User: An exposed tryptophan sits on a strand of this target, a DUF6294 family protein from Streptosporangiaceae, and a 72-residue minibinder is modelled around it.

Target: MRGTRRMLGAVSTAAALITGLTFTTTGTAHAQDAADLPTKTFTFGTGRAGDCTMFSGAQWILRADGRAKFTGRVTSSDDDDAWLMWAKIKDADGAVLGWLRNSHANPTNRTKFVMNMPSHRDSYRWDLDYDDAEFSPRLFPLIEHMALSSHC

Starting binder: SSSSSVSDSDVDLAFAALLEFQNDDGPDGSWSGSSSRDASFDAAVERYSDEALDRAFDRLADDRLRERLARA

Structure prediction before any mutation:
Amino acid sequence: MRGTRRMLGAVSTAAALITGLTFTTTGTAHAQDAADLPTKTFTFGTGRAGDCTMFSGAQWILRADGRAKFTGRVTSSDDDDAWLMWAKIKDADGAVLGWLRNSHANPTNRTKFVMNMPSHRDSYRWDLDYDDAEFSPRLFPLIEHMALSSHC
Amino acid sequence: SSSSSVSDSDVDLAFAALLEFQNDDGPDGSWSGSSSRDASFDAAVERYSDEALDRAFDRLADDRLRERLARA
């Protein structure tokens, strides 16, 4: 009696991967939960602008609801410097779909992100959360590439 | 009050600025090296209100979506 339940569960798991029928009824009904939304992740190599360096491994993470987050680390060999970043989103053909917009640039230019670096002696973690950056959510299925530009 | 303070011609000019600078010669997944072009873009878009830019960005998104849906 006990072995049939355990063997049925193990066999059903393996067989269900082939059929997939039972697994399609879970999870998809929760499309409104932001934590379950699809994402697209873009990773960037070392960036240089003026006296400034962005370390390799910076990432933009785009979420299907039109929110975006960033993580990176940046430094300058000068004092009182700032890294300005523009982020274009592109389709599979490399055509520009638009720019990521700074959700907090009011009334300033919403097409750029700024990281201030007061001291050449430090490196600075640059974290933008999903509340800090946005794009038109209708574009999400089309986004396949990104290009970043900078001024420092 | 509402959108009467932002003219259609201001939105048209903002949209033209976005089109002028949308072409990016940098490779995908990299930082572009054209800092003078970025400074020119920054200066160009700062001439427009946030509302005009937001409408211009929405128009660009609509154009791209229309292009892909018409391909159907």

How do they fit together?

Model: That tryptophan is the target's Trp99. The binder surrounds it with Leu18, Phe21 and Gln22 from helix 1, Phe41 from helix 2 and Phe57 from helix 3, while a binder loop pairs with a target strand. Every structure here is computed, and every verdict on binding comes from a prediction, with nothing measured. Each step mutates the baseline, meaning the best design so far.

User: What does D54P do?

Model: The binder's Asp54, in helix 3, forms salt bridges with the target's Arg101 and Arg110. With proline there, the modelled interface deteriorates sharply. The variant cannot be placed reliably, so its contacts are unknown. Proline removes the charge, but it also lacks a backbone amide hydrogen and probably distorts the helix.

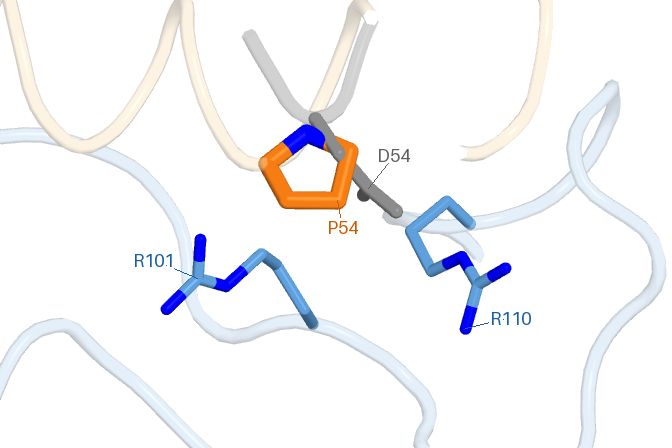
D54P beside target Arg101 and Arg110, with the old side chain gray, the new one orange and target residues blue. Throughout, dashed lines are the polar contacts of just the one model drawn; only those that persist from model to model count as bonds in the text.

User: And F41I, in helix 2?

Model: The binder's Phe41 rests against the target's Trp86, Trp99 and Thr111. Isoleucine comes out behind in the prediction. It reaches only Trp99, and the binder's Leu18 and Phe57 lose touch with that tryptophan, although its Asp38 and Asp42 gain polar contacts. A short, branched side chain seems unable to span the surface the ring covers.

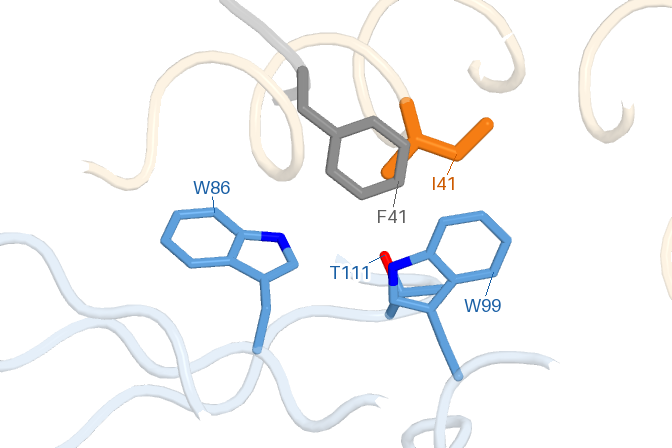
F41I with target Trp86, Trp99 and Thr111.

User: What about D42G, next door?

Model: The binder's Asp42 lies against the target's Trp86, hydrogen-bonds to Asn109 and pairs with Lys112. Glycine is predicted to be harmful. No dependable binding arrangement emerges. Losing the charge pair could be responsible, as could glycine's tendency to loosen a helix.

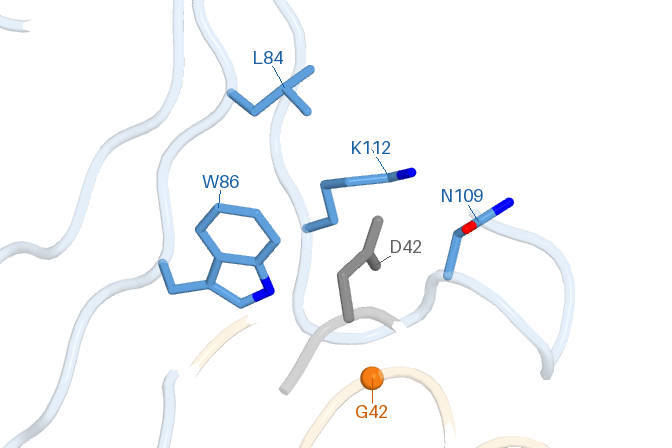
D42G with target Trp86, Asn109 and Lys112.

User: How does Q22Y fare?

Model: Gln22, in the binder's helix 1, touches the target's Val96 and Trp99, and its backbone hydrogen-bonds to Lys88. Tyrosine is strongly disfavored by the calculation. The binder's position becomes uncertain, perhaps because a bulky, rigid ring has too little room here.

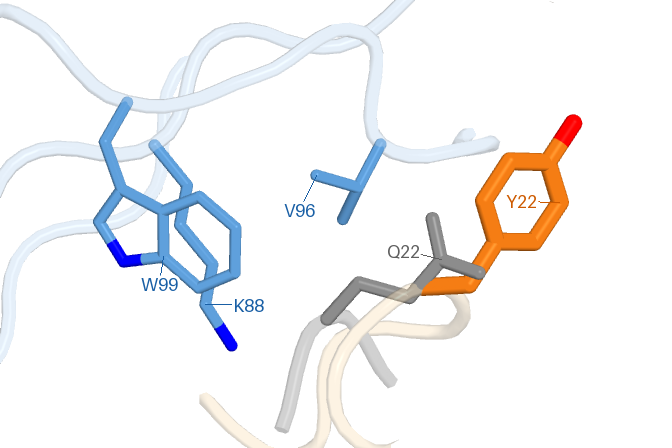
Q22Y laid onto the baseline's pose, with target Lys88, Val96 and Trp99.

User: What happens with F41M?

Model: This again replaces the ring that meets the target's Trp86, Trp99 and Thr111. Predicted affinity is lower. Methionine keeps Trp99 and Thr111 but misses Trp86. Contacts shift elsewhere too: the binder's Asp24 gains a salt bridge to target Lys88, while binder Leu18 leaves Trp99. A flexible chain is probably a poor substitute for a flat aromatic face.

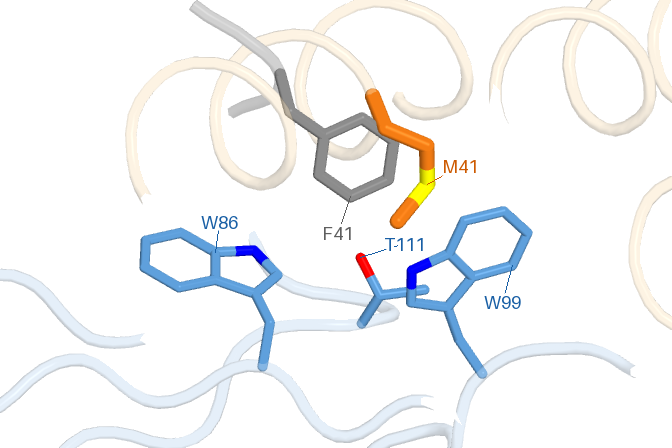
F41M with target Trp86, Trp99 and Thr111.

User: And the pair D54S+F57G?

Model: Both are in helix 3, where Asp54 pairs with the target's Arg101 and Arg110, and Phe57 covers the target's Trp99, Arg101 and Thr111. The pair comes out behind in the prediction. There is no trustworthy placement to inspect. Removing a large ring is a plausible cause, but this step cannot separate the mutations.

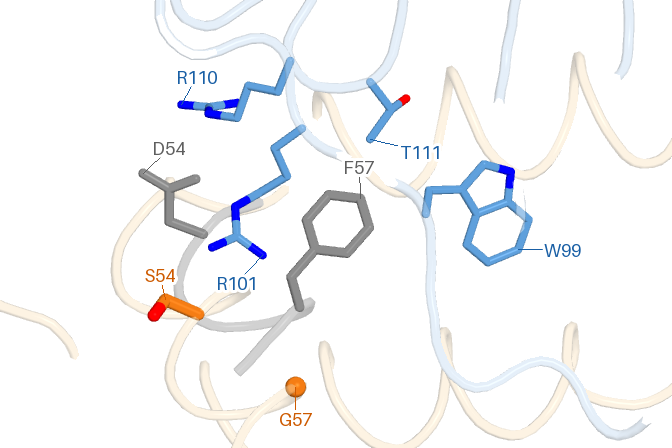
D54S+F57G with target Trp99, Arg101, Arg110 and Thr111.

User: What does F21D do?

Model: The binder's Phe21, in helix 1, leans on target Trp99, with a backbone hydrogen bond to target Lys88. Predicted affinity is far lower with aspartate. The model finds no convincing way to seat this variant. Swapping a ring for a charge likely removes hydrophobic packing and puts a water-loving group in a greasy cluster.

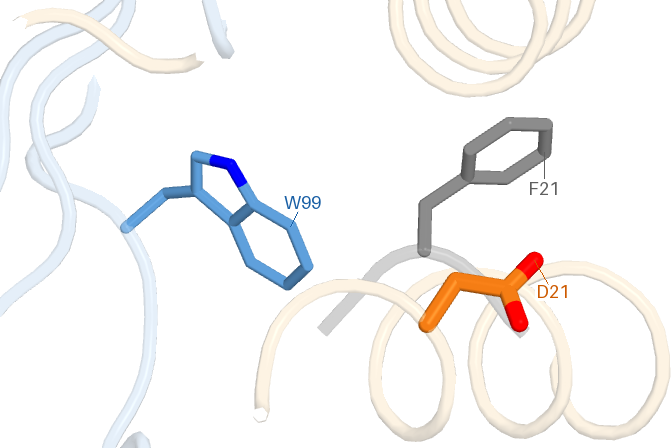
F21D laid onto the baseline's pose, with target Trp99.

User: How about Q22A+G26D?

Model: The binder's Gln22 contacts the target's Lys88, Val96 and Trp99, while Gly26, in the binder loop, only grazes target Lys90. The modelled interface improves, and this becomes the baseline. Ala22 still touches Val96 and Trp99, though its backbone bond to Lys88 is gone. Asp26 forms a salt bridge with Lys88 and a backbone hydrogen bond to Lys90. An acid plausibly suits these lysines, and alanine suits a helix, but neither mutation can be credited alone.

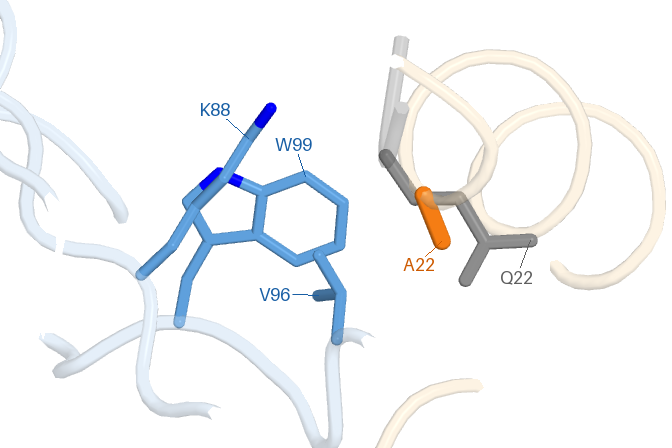
Q22A with target Lys88, Val96 and Trp99.

User: What about D25F, in the same loop?

Model: The binder's Asp25 has no lasting contact with the target. The mutation is disfavored by the calculation. Phenylalanine finds no partner either, and binder Ser32 loses a hydrogen bond to the backbone of target Leu148. The effect may be indirect, through the loop's shape.

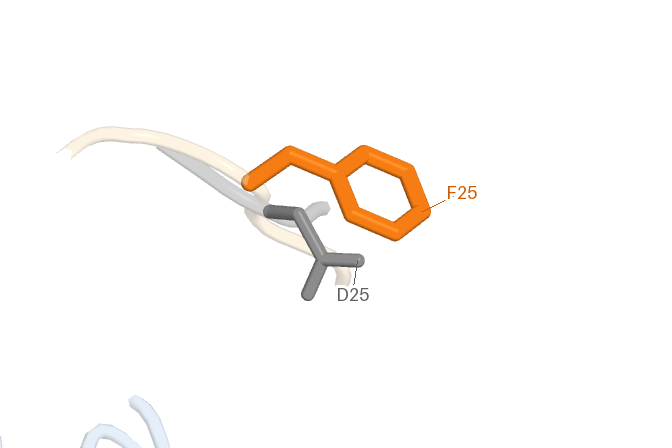
D25F, with no target residue close enough to be drawn.

User: And D54E+R64D?

Model: In this baseline, the binder's Asp54 pairs with target Arg110. Further along helix 3, Arg64 hydrogen-bonds to the backbone of target Val96 and lies against Leu97. Together the mutations are predicted to be very harmful. The complex is too uncertain to read contacts from. The charge reversal at 64 may be to blame, but the longer acid at 54 could contribute.

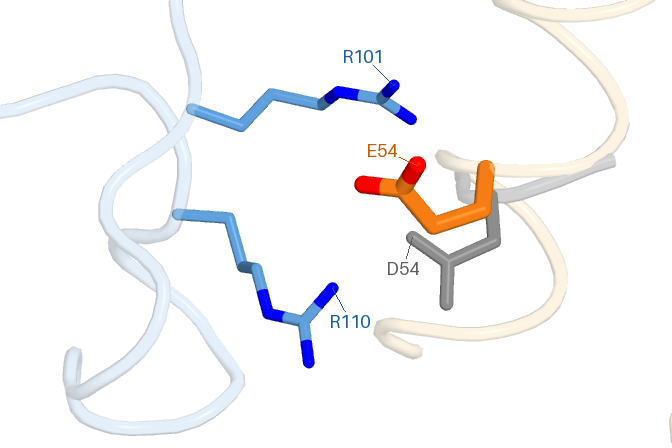
D54E laid onto the baseline's pose, with target Arg101 and Arg110.

User: What does D54N do by itself?

Model: It neutralizes the acid paired with target Arg110. The change is predicted to be harmless, with no clear gain, so the baseline keeps aspartate. Asn54 merely brushes target Arg101, while the binder's Val45, Tyr48 and Leu53 pick up contacts with Arg110. The salt bridge thus appears replaceable, which suggests that proline's penalty involves more than lost charge.

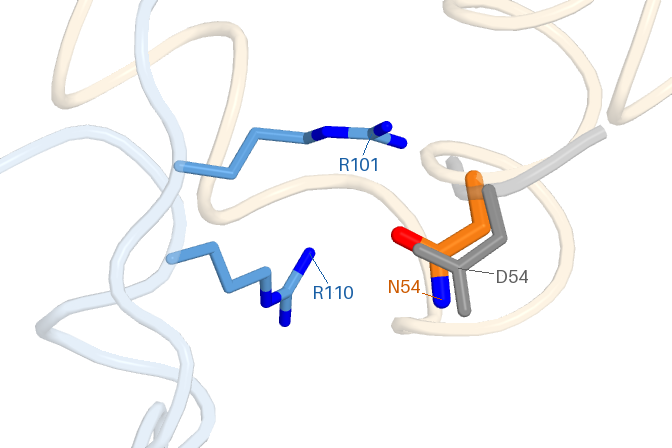
D54N with target Arg101 and Arg110.

User: How does D50L fare?

Model: Asp50, in the binder's helix 3, touches the target's Pro107 and forms a salt bridge with Arg110. Leucine comes out ahead in the prediction and joins the baseline. It nestles against the target's Asn106, Pro107 and Arg110. The binder's Leu53 also meets Arg110, and its Asp42 and Asp58 gain hydrogen bonds to target Trp86 and Ser136, respectively. Proline's ring and arginine's hydrocarbon stem offer nonpolar surface, which may explain why leucine suits this target loop.

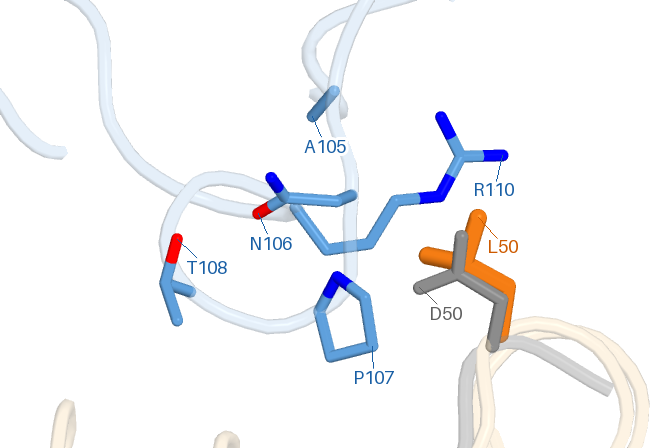
D50L with target Ala105, Asn106, Pro107, Thr108 and Arg110.

User: What about E46Q+A61T?

Model: The binder's Glu46, in helix 2, touches target Thr108, and its Ala61, in helix 3, touches target Leu139. Predicted affinity is essentially unchanged, and neither mutation is kept. Both contacts persist, and Thr61 also reaches target Ser136. Several polar links vanish elsewhere, including binder Asp58's bond to that serine, so gains and losses may cancel.

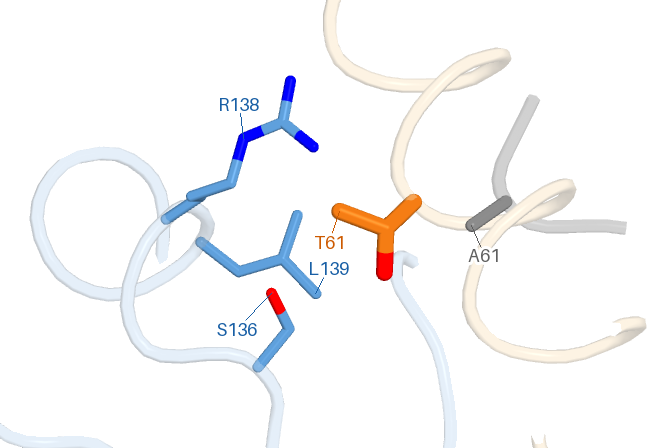
A61T with target Ser136, Arg138 and Leu139.

User: And L65W?

Model: The binder's Leu65, in helix 3, sits against the target's Arg138 and Leu142. Tryptophan is favored by the calculation and is carried forward. It keeps both contacts, extends to target Pro141 and hydrogen-bonds to the backbone of Arg138. The indole probably helps by covering more of this target helix while supplying a hydrogen-bond donor that leucine lacks.

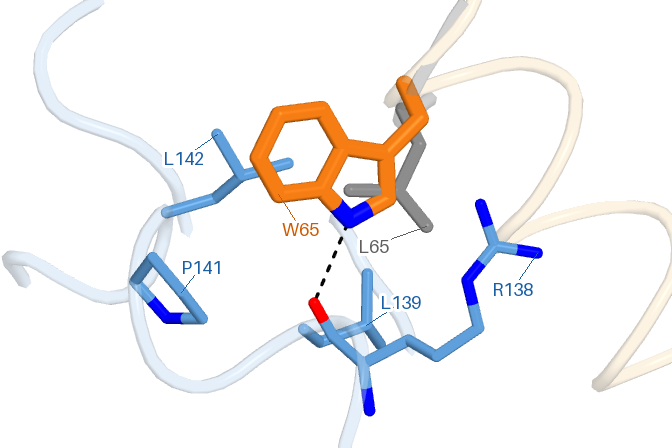
L65W with target Arg138, Leu139, Pro141 and Leu142.

User: What happens with A39R+F41L?

Model: In the binder's helix 2, Ala39 makes no consistent contact, while Phe41 still spans the target's Trp86, Trp99 and Thr111. The modelled interface deteriorates. Arg39 finds no steady partner, and Leu41 retains only Trp99. Losing Trp86 echoes the isoleucine and methionine variants, making the missing ring the likely cause, though arginine's part is not isolated.

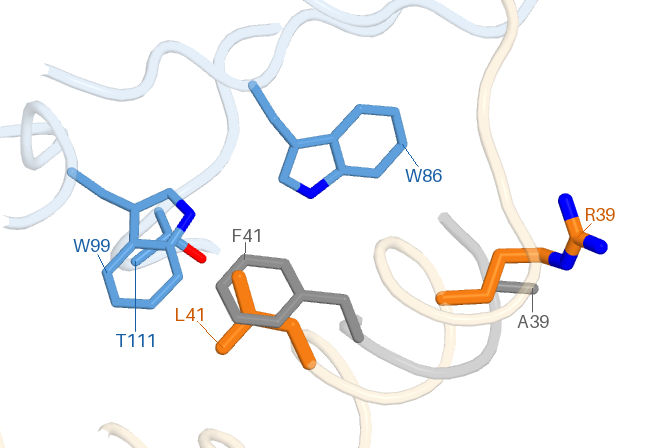
A39R+F41L with target Trp86, Trp99 and Thr111.

User: How does D25F do on the current baseline?

Model: The binder's Asp25 still has no stable partner on the target. Once again, phenylalanine comes out behind in the prediction. It makes no persistent contact itself, and binder Ala22 gains one with target Trp99, so the contacts do not explain the result.

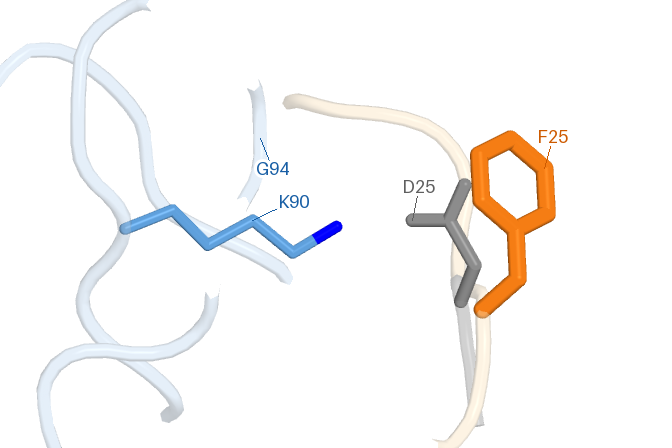
D25F with target Lys90 and Gly94.

User: What does L60F do?

Model: The binder's Leu60, in helix 3, rests on target Leu97. Phenylalanine is predicted to be harmful. It reaches the target's Gly98 and Trp99 as well as Leu97, but binder Phe21 loses Trp99 and binder Trp65 loses target Pro141. The larger ring may crowd an already occupied surface, gaining contacts at other residues' expense.

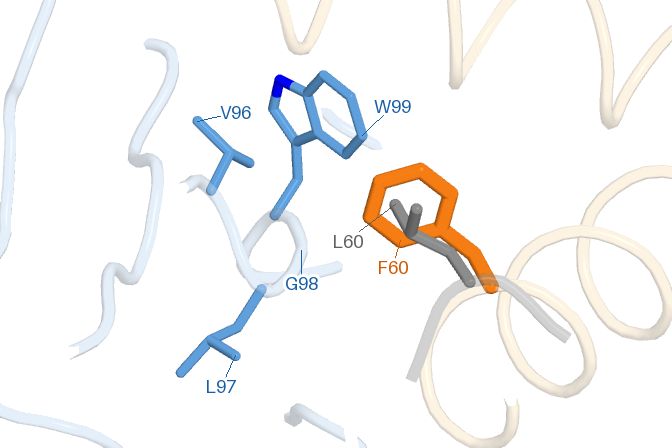
L60F with target Val96, Leu97, Gly98 and Trp99.

User: Which design is best overall?

Model: The one carrying Q22A+G26D+D50L+L65W. Its predicted affinity is far higher than the starting design's, and its interface is modelled with confidence.

Final binder: SSSSSVSDSDVDLAFAALLEFANDDDPDGSWSGSSSRDASFDAAVERYSLEALDRAFDRLADDRWRERLARA

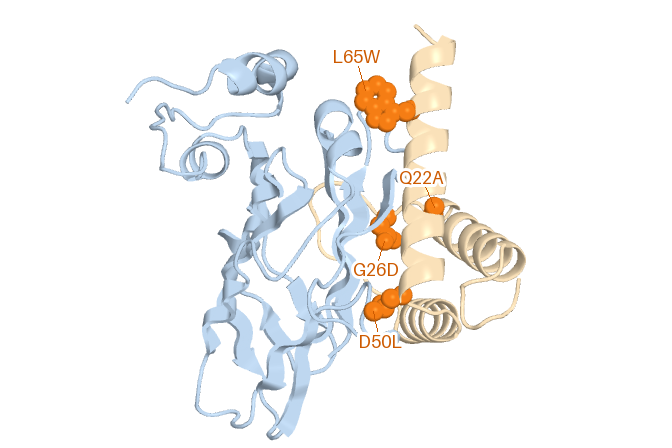
The final complex, with the target pale blue, the binder pale orange and the side chains of Q22A+G26D+D50L+L65W as orange spheres.

User: What does this target want from a binder?

Model: The predictions favor a hydrophobic cluster around the target's Trp99, built from the binder's Leu18, Phe21, Phe41 and Phe57, with the ring at 41 also reaching target Trp86. Around that core, they favor leucine at 50 against the target's Pro107 loop and tryptophan at 65 against the helix bearing Pro141. They also favor alanine at 22 combined with an acid at 26 facing target Lys88, and keeping binder Asp42 opposite target Lys112. Position 54 accepts either aspartate or asparagine.

In the model, binder residues Gly29 to Ser32 pair with the target strand from Met146 to Ser150, and binder Trp31 settles among the target's Phe44, Met54, Trp83 and Met85. No step mutates that segment, so its importance is inferred from structure alone.

The calculation disfavors nonaromatic replacements at 41, aspartate at 21, glycine at 42, proline at 54, and aromatic rings at 22, 25 or 60. It also disfavors the paired changes that remove the binder's Phe57 or Arg64. Extra bulk appears useful where it covers free target surface without displacing neighboring side chains.